# Fitting a nanobody to a KTSC domain-containing protein

This site on a KTSC domain-containing protein from the Rhizobium/Agrobacterium group mixes hydrophobic side chains with charged groups and exposed backbone. A binder must cover the greasy surface without stranding polar atoms away from water.

Target sequence: MTEFALQLNGIWKTDLKSRVVRSVYYDEKSHLLAVELRHGKIRLYSEAPKDMVLALANHRAPGLFYELAPEGTFGKPLSRLRPKGASFLRRMKPLRGQRGILVSAAGVSG

Starting nanobody: EVQLVESGGGVVQPGGSLRLSCVASRIISRIKYMAWYRQTPGNQRDWLATIYLSGSTNYADSVKGRFTVSRDNAKNTVYLQMNSLRPEDTALYYCRDYDYFYWGQGTLVTVSS

Predicted starting complex, target first:
Amino acid sequence: MTEFALQLNGIWKTDLKSRVVRSVYYDEKSHLLAVELRHGKIRLYSEAPKDMVLALANHRAPGLFYELAPEGTFGKPLSRLRPKGASFLRRMKPLRGQRGILVSAAGVSG
Amino acid sequence: EVQLVESGGGVVQPGGSLRLSCVASRIISRIKYMAWYRQTPGNQRDWLATIYLSGSTNYADSVKGRFTVSRDNAKNTVYLQMNSLRPEDTALYYCRDYDYFYWGQGTLVTVSS
Repeated sequence: MTEFALQLNGIWKTDLKSRVVRSVYYDEKSHLLAVELRHGKIRLYSEAPKDMVLALANHRAPGLFYELAPEGTFGKPLSRLRPKGASFLRRMKPLRGQRGILVSAAGVSG
Repeated sequence: EVQLVESGGGVVQPGGSLRLSCVASRIISRIKYMAWYRQTPGNQRDWLATIYLSGSTNYADSVKGRFTVSRDNAKNTVYLQMNSLRPEDTALYYCRDYDYFYWGQGTLVTVSS
């Protein structure tokens, strides 16, 4: 299991080896999740359970898991037009160009 | 390889209860994410409930309050306790793992008045 790497603004980012999902961004305090797809689309979720976000990030086939997971698995869809969604996008936007780093136990590697 | 075997299906009257089991073998040495689905003829499989390694659960609105999913990690088994059964719960019930996405072969539940 791979832990998220801490990034700017208290948001965790992990890059995935997937033909579908490029990266996952998670704010553990507010339970906000952004899933960045390879074609550039970003899906936002509120009330995202940490254990499901970690399951996605550490999955052997994250794209398939994301596509096949039951409705509500990663939280409630969140519109980028709502204040919370727009704010989260602004906070995670600087991280899109940066490499996500895996954090496991005390020994960090990236 | 992964094998999932559902059991516990049968015939029950409305208002009755059944407990389904899903036993995972071999490559899934520890169930991380398992879900229950059901299917009626001519329809897609409907998600019912998920249980995670942490013990956390999530339910479809149609079964919330009537169905309970639980796990026994020592037996590598996930259960679906079904209470207050209704005729519309009649279906073939499947479990599915979310590590390798295998399906079991299903166990039939019939609720008839």

All structures here are predicted, and the binding outcomes are computed from them rather than measured. Numbering runs sequentially along each chain, without an antibody scheme.

Initially, the binder's CDR3 sets Y98 and F101 around target F65 and L68, with Y100 against target R60. Binder Y33, W47 and Y52 touch target A55, P70 and M52, respectively. Every mutation is in the binder, and each mutant is compared with the current lead, the best design so far.

## 1. S54Y/Y100V

Does S54Y/Y100V reduce the binder's predicted affinity?

Result: Yes, it reduces it. In the current lead, CDR2's S54 hydrogen-bonds to target D51 and CDR3's Y100 rests on target R60. The mutant cannot be placed reliably, so contacts cannot show which mutation is responsible. Neither is kept.

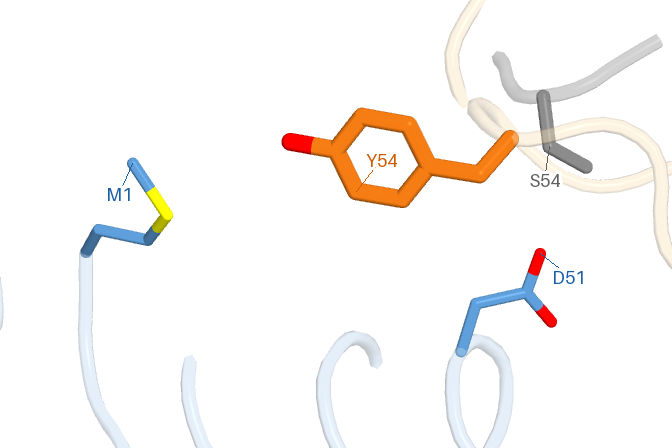
S54Y near target M1 and D51, with the old side chain gray, the new one orange and target residues blue. Each close-up shows one of several predicted models, with close polar atoms joined by dashes; the text counts only contacts that most of the models share.

## 2. Y52F/S54Y

Say we engineer Y52F/S54Y into CDR2. Gain, loss, or no real change in binding?

Result: A predicted gain. Binder Y52 touches only target M52, whereas F52 also reaches D51, A55 and T73. Binder Y54 replaces serine's hydrogen bond to target D51 with packing and a backbone bond, and binder G55 and S56 add backbone bonds to D51. The loop appears to settle around the aspartate, though neither mutation can take sole credit. Both carry forward.

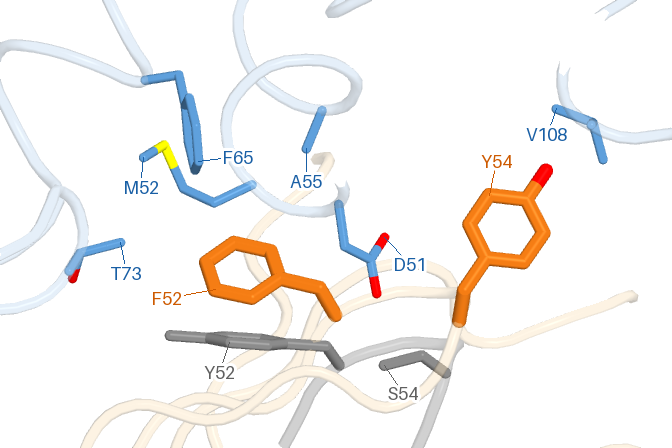
Y52F/S54Y with target D51, M52, A55, F65, T73 and V108.

## 3. Y33V

How would you describe the impact of Y33V on binding?

Result: Positive, by prediction. This CDR1 position trades target A55 and H59 for F65, while binder Y98 picks up target L68 and binder F101 regains target H59. Removing the bulky ring may let CDR3 sit closer. V33 joins the current lead.

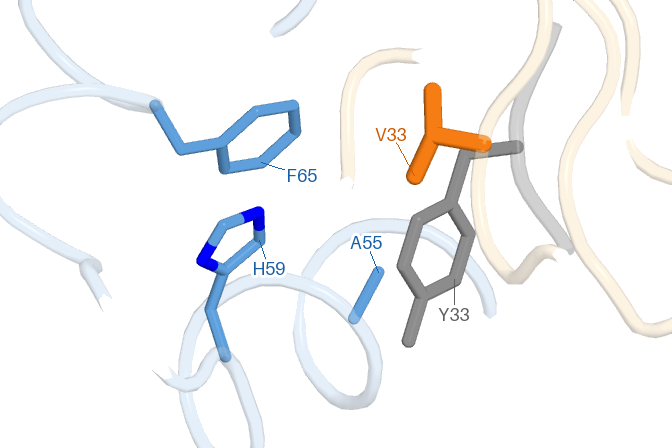
Y33V with target A55, H59 and F65.

## 4. V33L

Does V33L reduce affinity for the target?

Result: Yes, predicted affinity falls. Both side chains touch target F65, so the contacts alone do not explain the drop. This CDR1 position may simply suit a compact residue, and V33 stays.

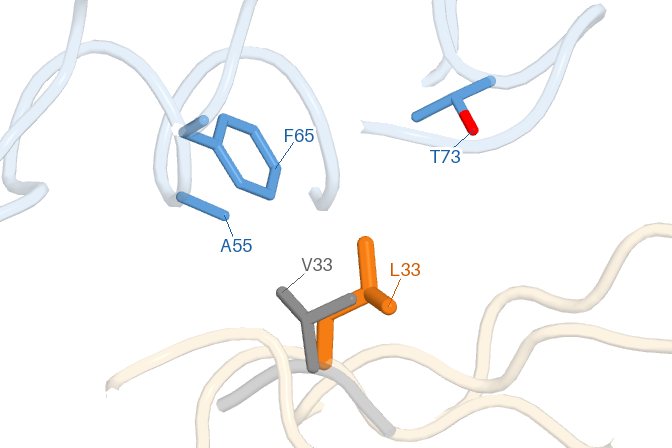
V33L with target A55, F65 and T73.

## 5. Y54S/N58Y/Y100R

Say we introduce Y54S/N58Y/Y100R. Gain, loss, or no real change?

Result: A large predicted loss. In the current lead, binder Y54 contacts target D51, binder N58 bonds to the backbone of target G72, and binder Y100 lies on target R60. Arginine there might repel R60, but the mutant has no dependable pose to check this against. All three mutations are dropped.

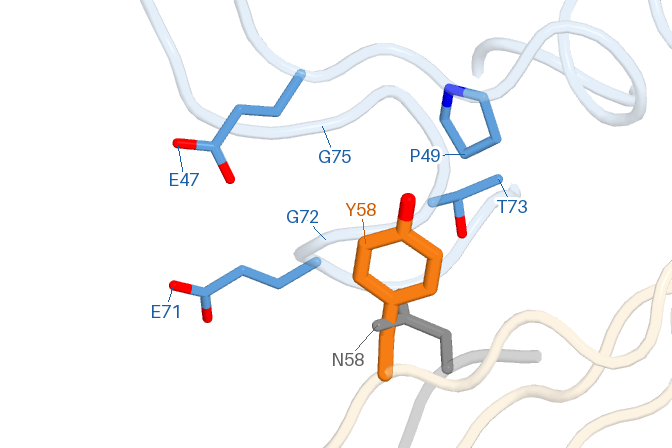
N58Y with target E47, P49, E71, G72, T73 and G75.

## 6. F52W/Y98W/Y100D

What impact does F52W/Y98W/Y100D have on binding?

Result: Negative, as modelled. Binder W52 adds target A55 and F65, binder W98 exchanges target L68 for T73, and binder D100 forms a salt bridge with target R60. However, binder V33 loses target F65, perhaps displaced by the larger rings. Extra contacts need not mean a better fit, and the current lead stands.

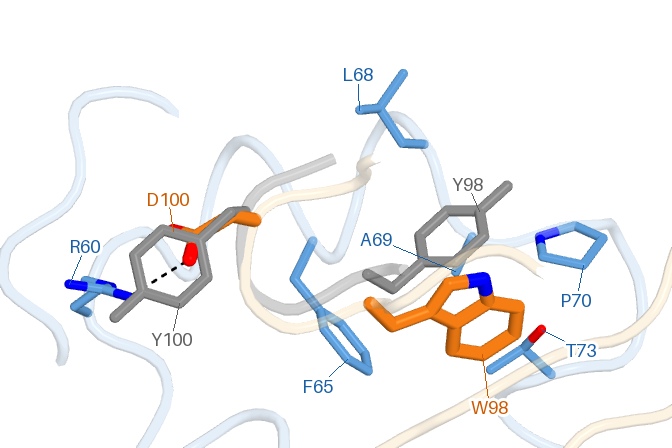
Y98W/Y100D with target R60, F65, L68, A69, P70 and T73.

## 7. Y98R

Does Y98R in CDR3 reduce affinity?

Result: Yes, predicted affinity drops sharply. Binder Y98 lies against target F65, L68, A69 and P70 and makes a backbone hydrogen bond to H59. The mutant finds no reliable placement, plausibly because burying a charge on this hydrophobic patch is costly. It is set aside.

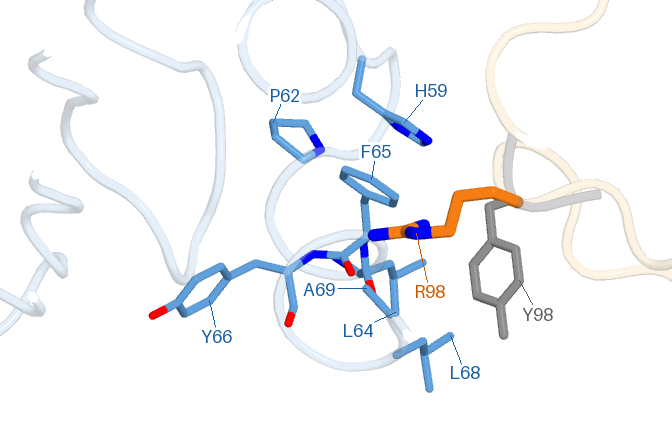
Y98R laid onto the earlier design's pose, with target H59, P62, L64, F65, Y66, L68 and A69.

## 8. K32M

Suppose we put K32M into CDR1. Gain, loss, or no real change?

Result: A computed gain. Binder K32 has no consistent partner, whereas M32 leans on target H59. Methionine is flexible and uncharged, so it probably leaves water for the histidine ring more readily than lysine does. M32 carries forward.

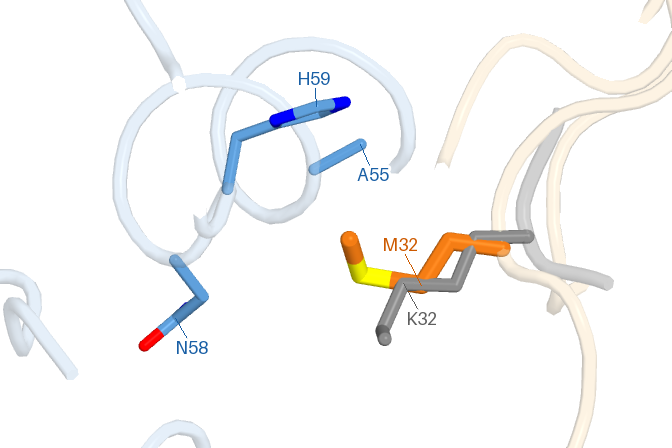
K32M with target A55, N58 and H59.

## 9. V33F/F52Y/Y98D

How would you describe the impact of V33F/F52Y/Y98D?

Result: Strongly negative, by prediction. Before mutation, binder V33 and Y98 share target F65, and binder F52 covers target D51, M52 and A55. No trustworthy pose emerges afterward. Crowding at binder position 33 and a charge at 98 are plausible causes, but cannot be separated. The current lead stays.

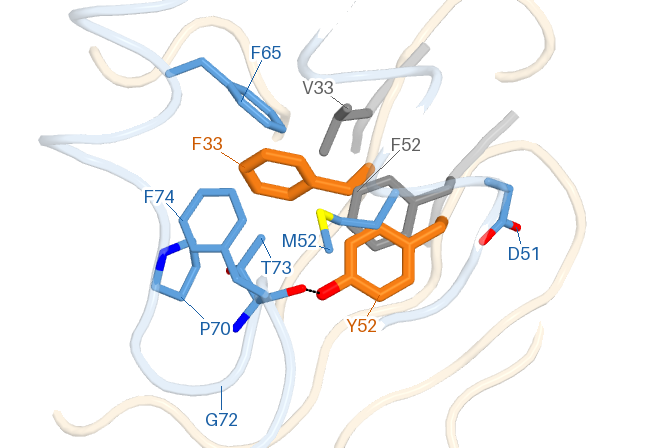
V33F/F52Y with target D51, M52, F65, P70, G72, T73 and F74.

## 10. F52L/Y54A/G55S

Does F52L/Y54A/G55S in CDR2 reduce affinity?

Result: Yes, modelled affinity falls steeply. Binder L52 keeps target D51 and M52 but loses A55. Binder A54 still touches target D51, while binder S55 lacks glycine's backbone bond to it, and binder M32 leaves target H59. Smaller side chains and the loss of glycine's flexibility may both disturb the loop. None is retained.

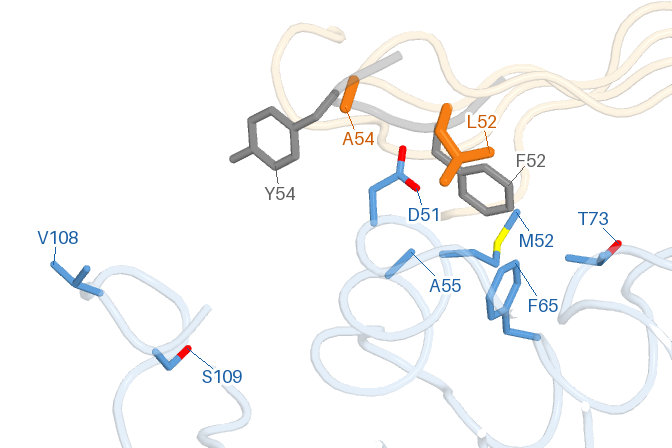
F52L/Y54A with target D51, M52, A55, F65, T73, V108 and S109.

## 11. Y98L

Say we engineer Y98L into CDR3. Gain, loss, or no real change?

Result: A predicted loss. Leucine preserves the backbone bond to target H59 and contact with F65, but gives up L68, A69 and P70. Binder F101 also loses target H59. Binder Y37, W47 and T50 gain contacts with target P70, G72 and T73, respectively, apparently without making up the difference. The current lead is unchanged.

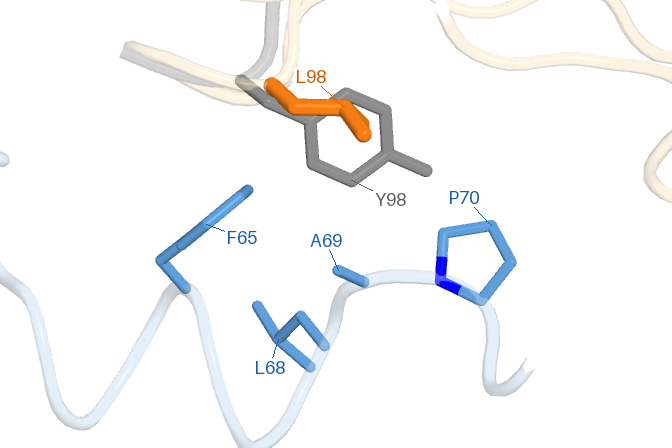
Y98L with target F65, L68, A69 and P70.

## 12. F52H

What is the impact of F52H on binding?

Result: Strongly negative, as computed. Binder H52 hydrogen-bonds to the side chain and backbone of target D51, but binder Y54 and G55 lose their backbone bonds to that residue. Contacts with target A55, and between binder M32 and target H59, also disappear. The polar ring may compete with its own loop for the aspartate. F52 stays.

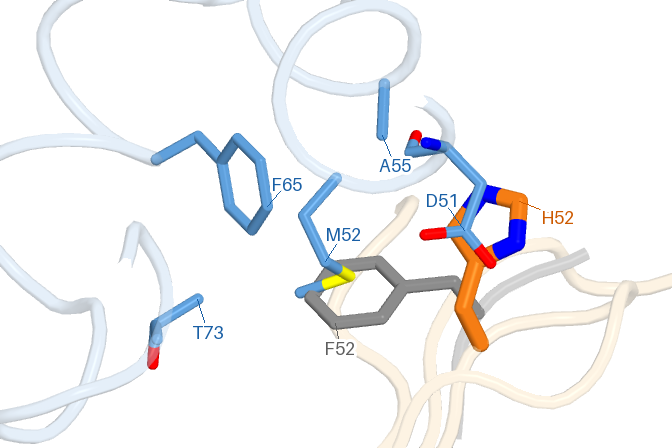
F52H with target D51, M52, A55, F65 and T73.

## 13. T57V/N58R/Y98L

Does T57V/N58R/Y98L reduce affinity for the target?

Result: No, it raises predicted affinity. In CDR2, R58 keeps asparagine's bond to the backbone of target G72, adds a salt bridge with E47, and lies along P49, T73 and G75. Binder position 57 has no lasting contact before or after. Binder L98 again covers less than tyrosine, while binder Y37, W47 and T50 gain the same contacts as in mutant 11.

Because Y98L alone is unfavorable, the gain appears to need the CDR2 changes, most plausibly N58R. All three mutations enter the current lead.

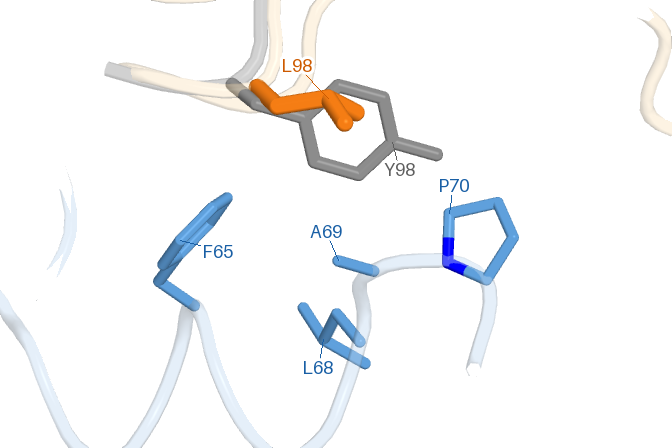
Y98L in this mutant, with target F65, L68, A69 and P70.

## 14. F52I

Suppose we introduce F52I. Gain, loss, or no real change?

Result: A large computed loss. Isoleucine retains target D51 and M52 but misses T73. Binder Y54 also comes away from target D51, and binder M32 from target H59. A branched side chain seems unable to support CDR2 as the flat phenyl ring does, and F52 remains.

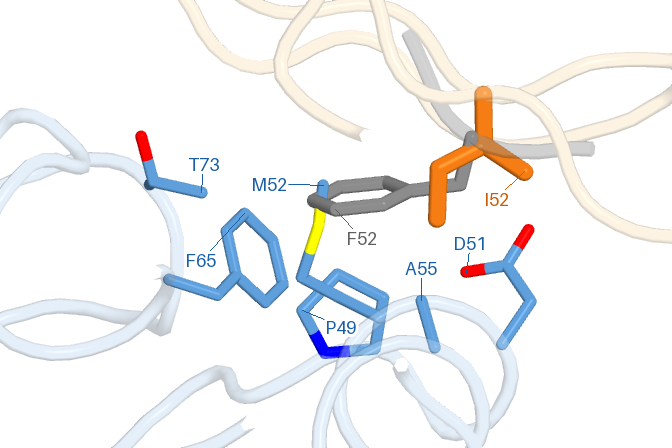
F52I with target P49, D51, M52, A55, F65 and T73.

## 15. Y54F

How would you describe the impact of Y54F?

Result: Negligible, by prediction. Either ring rests against target D51, and the backbone hydrogen bond persists. The hydroxyl therefore looks dispensable at this CDR2 position. The current lead keeps Y54.

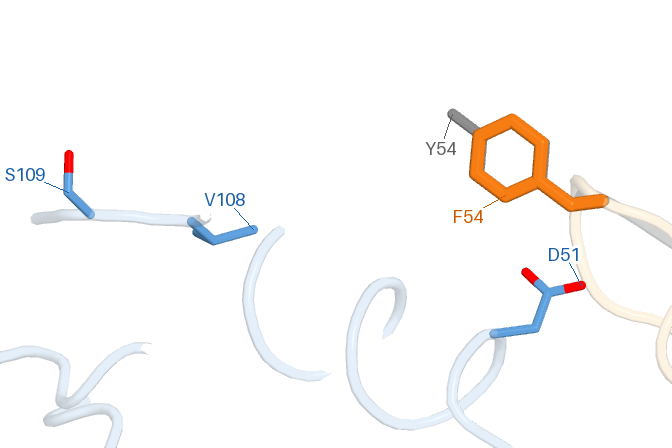
Y54F with target D51, V108 and S109.

## 16. F52Y/S56Y

Does F52Y/S56Y reduce affinity?

Result: Yes, it lowers modelled affinity. Binder Y52 adds contact with target P49 and a hydrogen bond to the backbone of T73. Binder Y56 still touches target P49 and D51, but binder positions 54, 55 and 56 all lose their backbone bonds to D51. That disruption probably outweighs the additions, and neither mutation is kept.

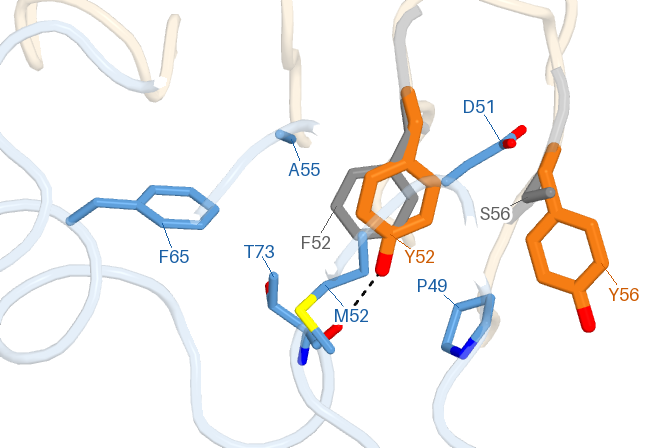
F52Y/S56Y with target P49, D51, M52, A55, F65 and T73.

## 17. L98I

Say we engineer L98I into CDR3. Gain, loss, or no real change?

Result: A predicted loss. Isoleucine maintains the contacts with target H59 and F65 and adds A69. Yet binder M32, S56 and F101 stop packing against target H59, P49 and F65, respectively. Branching nearer the backbone may shift how the binder sits. L98 stays.

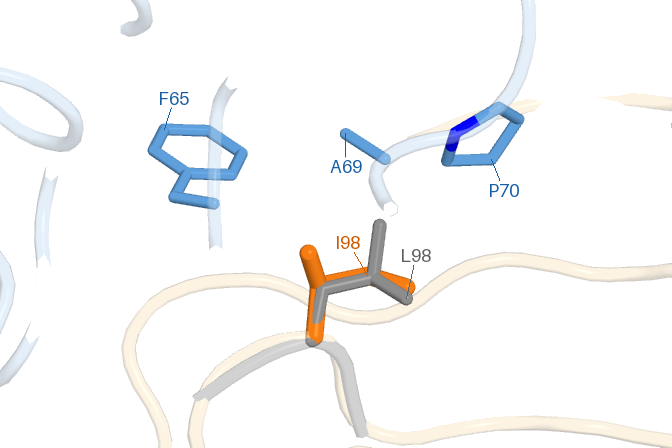
L98I with target F65, A69 and P70.

## 18. Y100F

What impact does Y100F have on binding?

Result: Negligible, as modelled. Both CDR3 rings lie against target R60, suggesting that the aromatic face makes this contact without help from the hydroxyl. The current lead retains Y100.

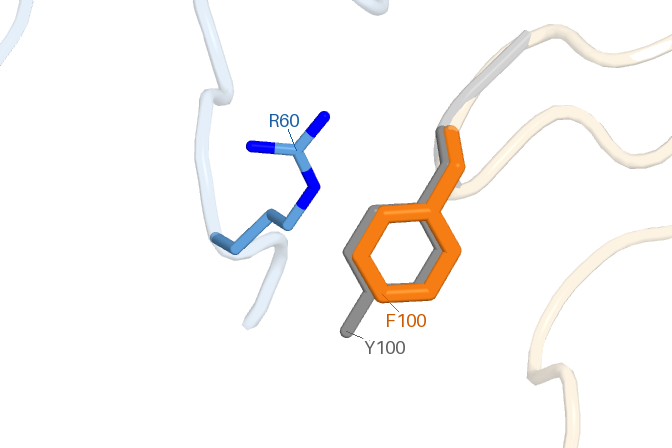
Y100F with target R60.

## What this target wants from a binder

The best design is mutant 13, which carries K32M/Y33V/Y52F/S54Y/T57V/N58R/Y98L. It is predicted to bind far better than the starting nanobody, with a confidently modelled interface.

Final sequence: EVQLVESGGGVVQPGGSLRLSCVASRIISRIMVMAWYRQTPGNQRDWLATIFLYGSVRYADSVKGRFTVSRDNAKNTVYLQMNSLRPEDTALYYCRDLDYFYWGQGTLVTVSS

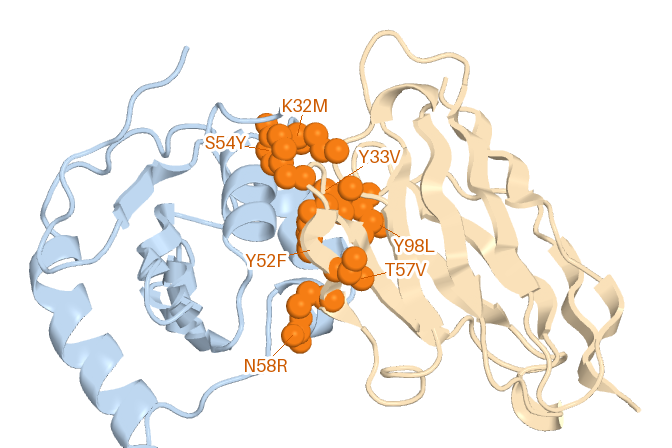
The final complex, with the target pale blue, the binder pale orange and side chains that differ from the start as orange spheres.

In CDR2, the predictions favor phenylalanine at position 52, against target D51, M52 and T73. Histidine or isoleucine there is very costly. Binder positions 54 to 56 hold target D51 through backbone hydrogen bonds, using tyrosine or phenylalanine followed by glycine and serine. Arginine at binder position 58 appears well matched to target E47, although it is never tested alone.

Around target F65 and H59, the predictions favor hydrophobic binder residues: methionine at 32 and compact valine at 33, alongside the unchanged F101. At binder position 98, tyrosine beats leucine in a direct comparison, but leucine serves in the best design and beats isoleucine. Either tyrosine or phenylalanine at binder position 100 covers target R60, while framework Y37 and W47 meet target P70.

The predictions argue against charge at binder position 98, extra bulk at 33, and new side-chain hydrogen bonds that come at the expense of CDR2's backbone grip on target D51.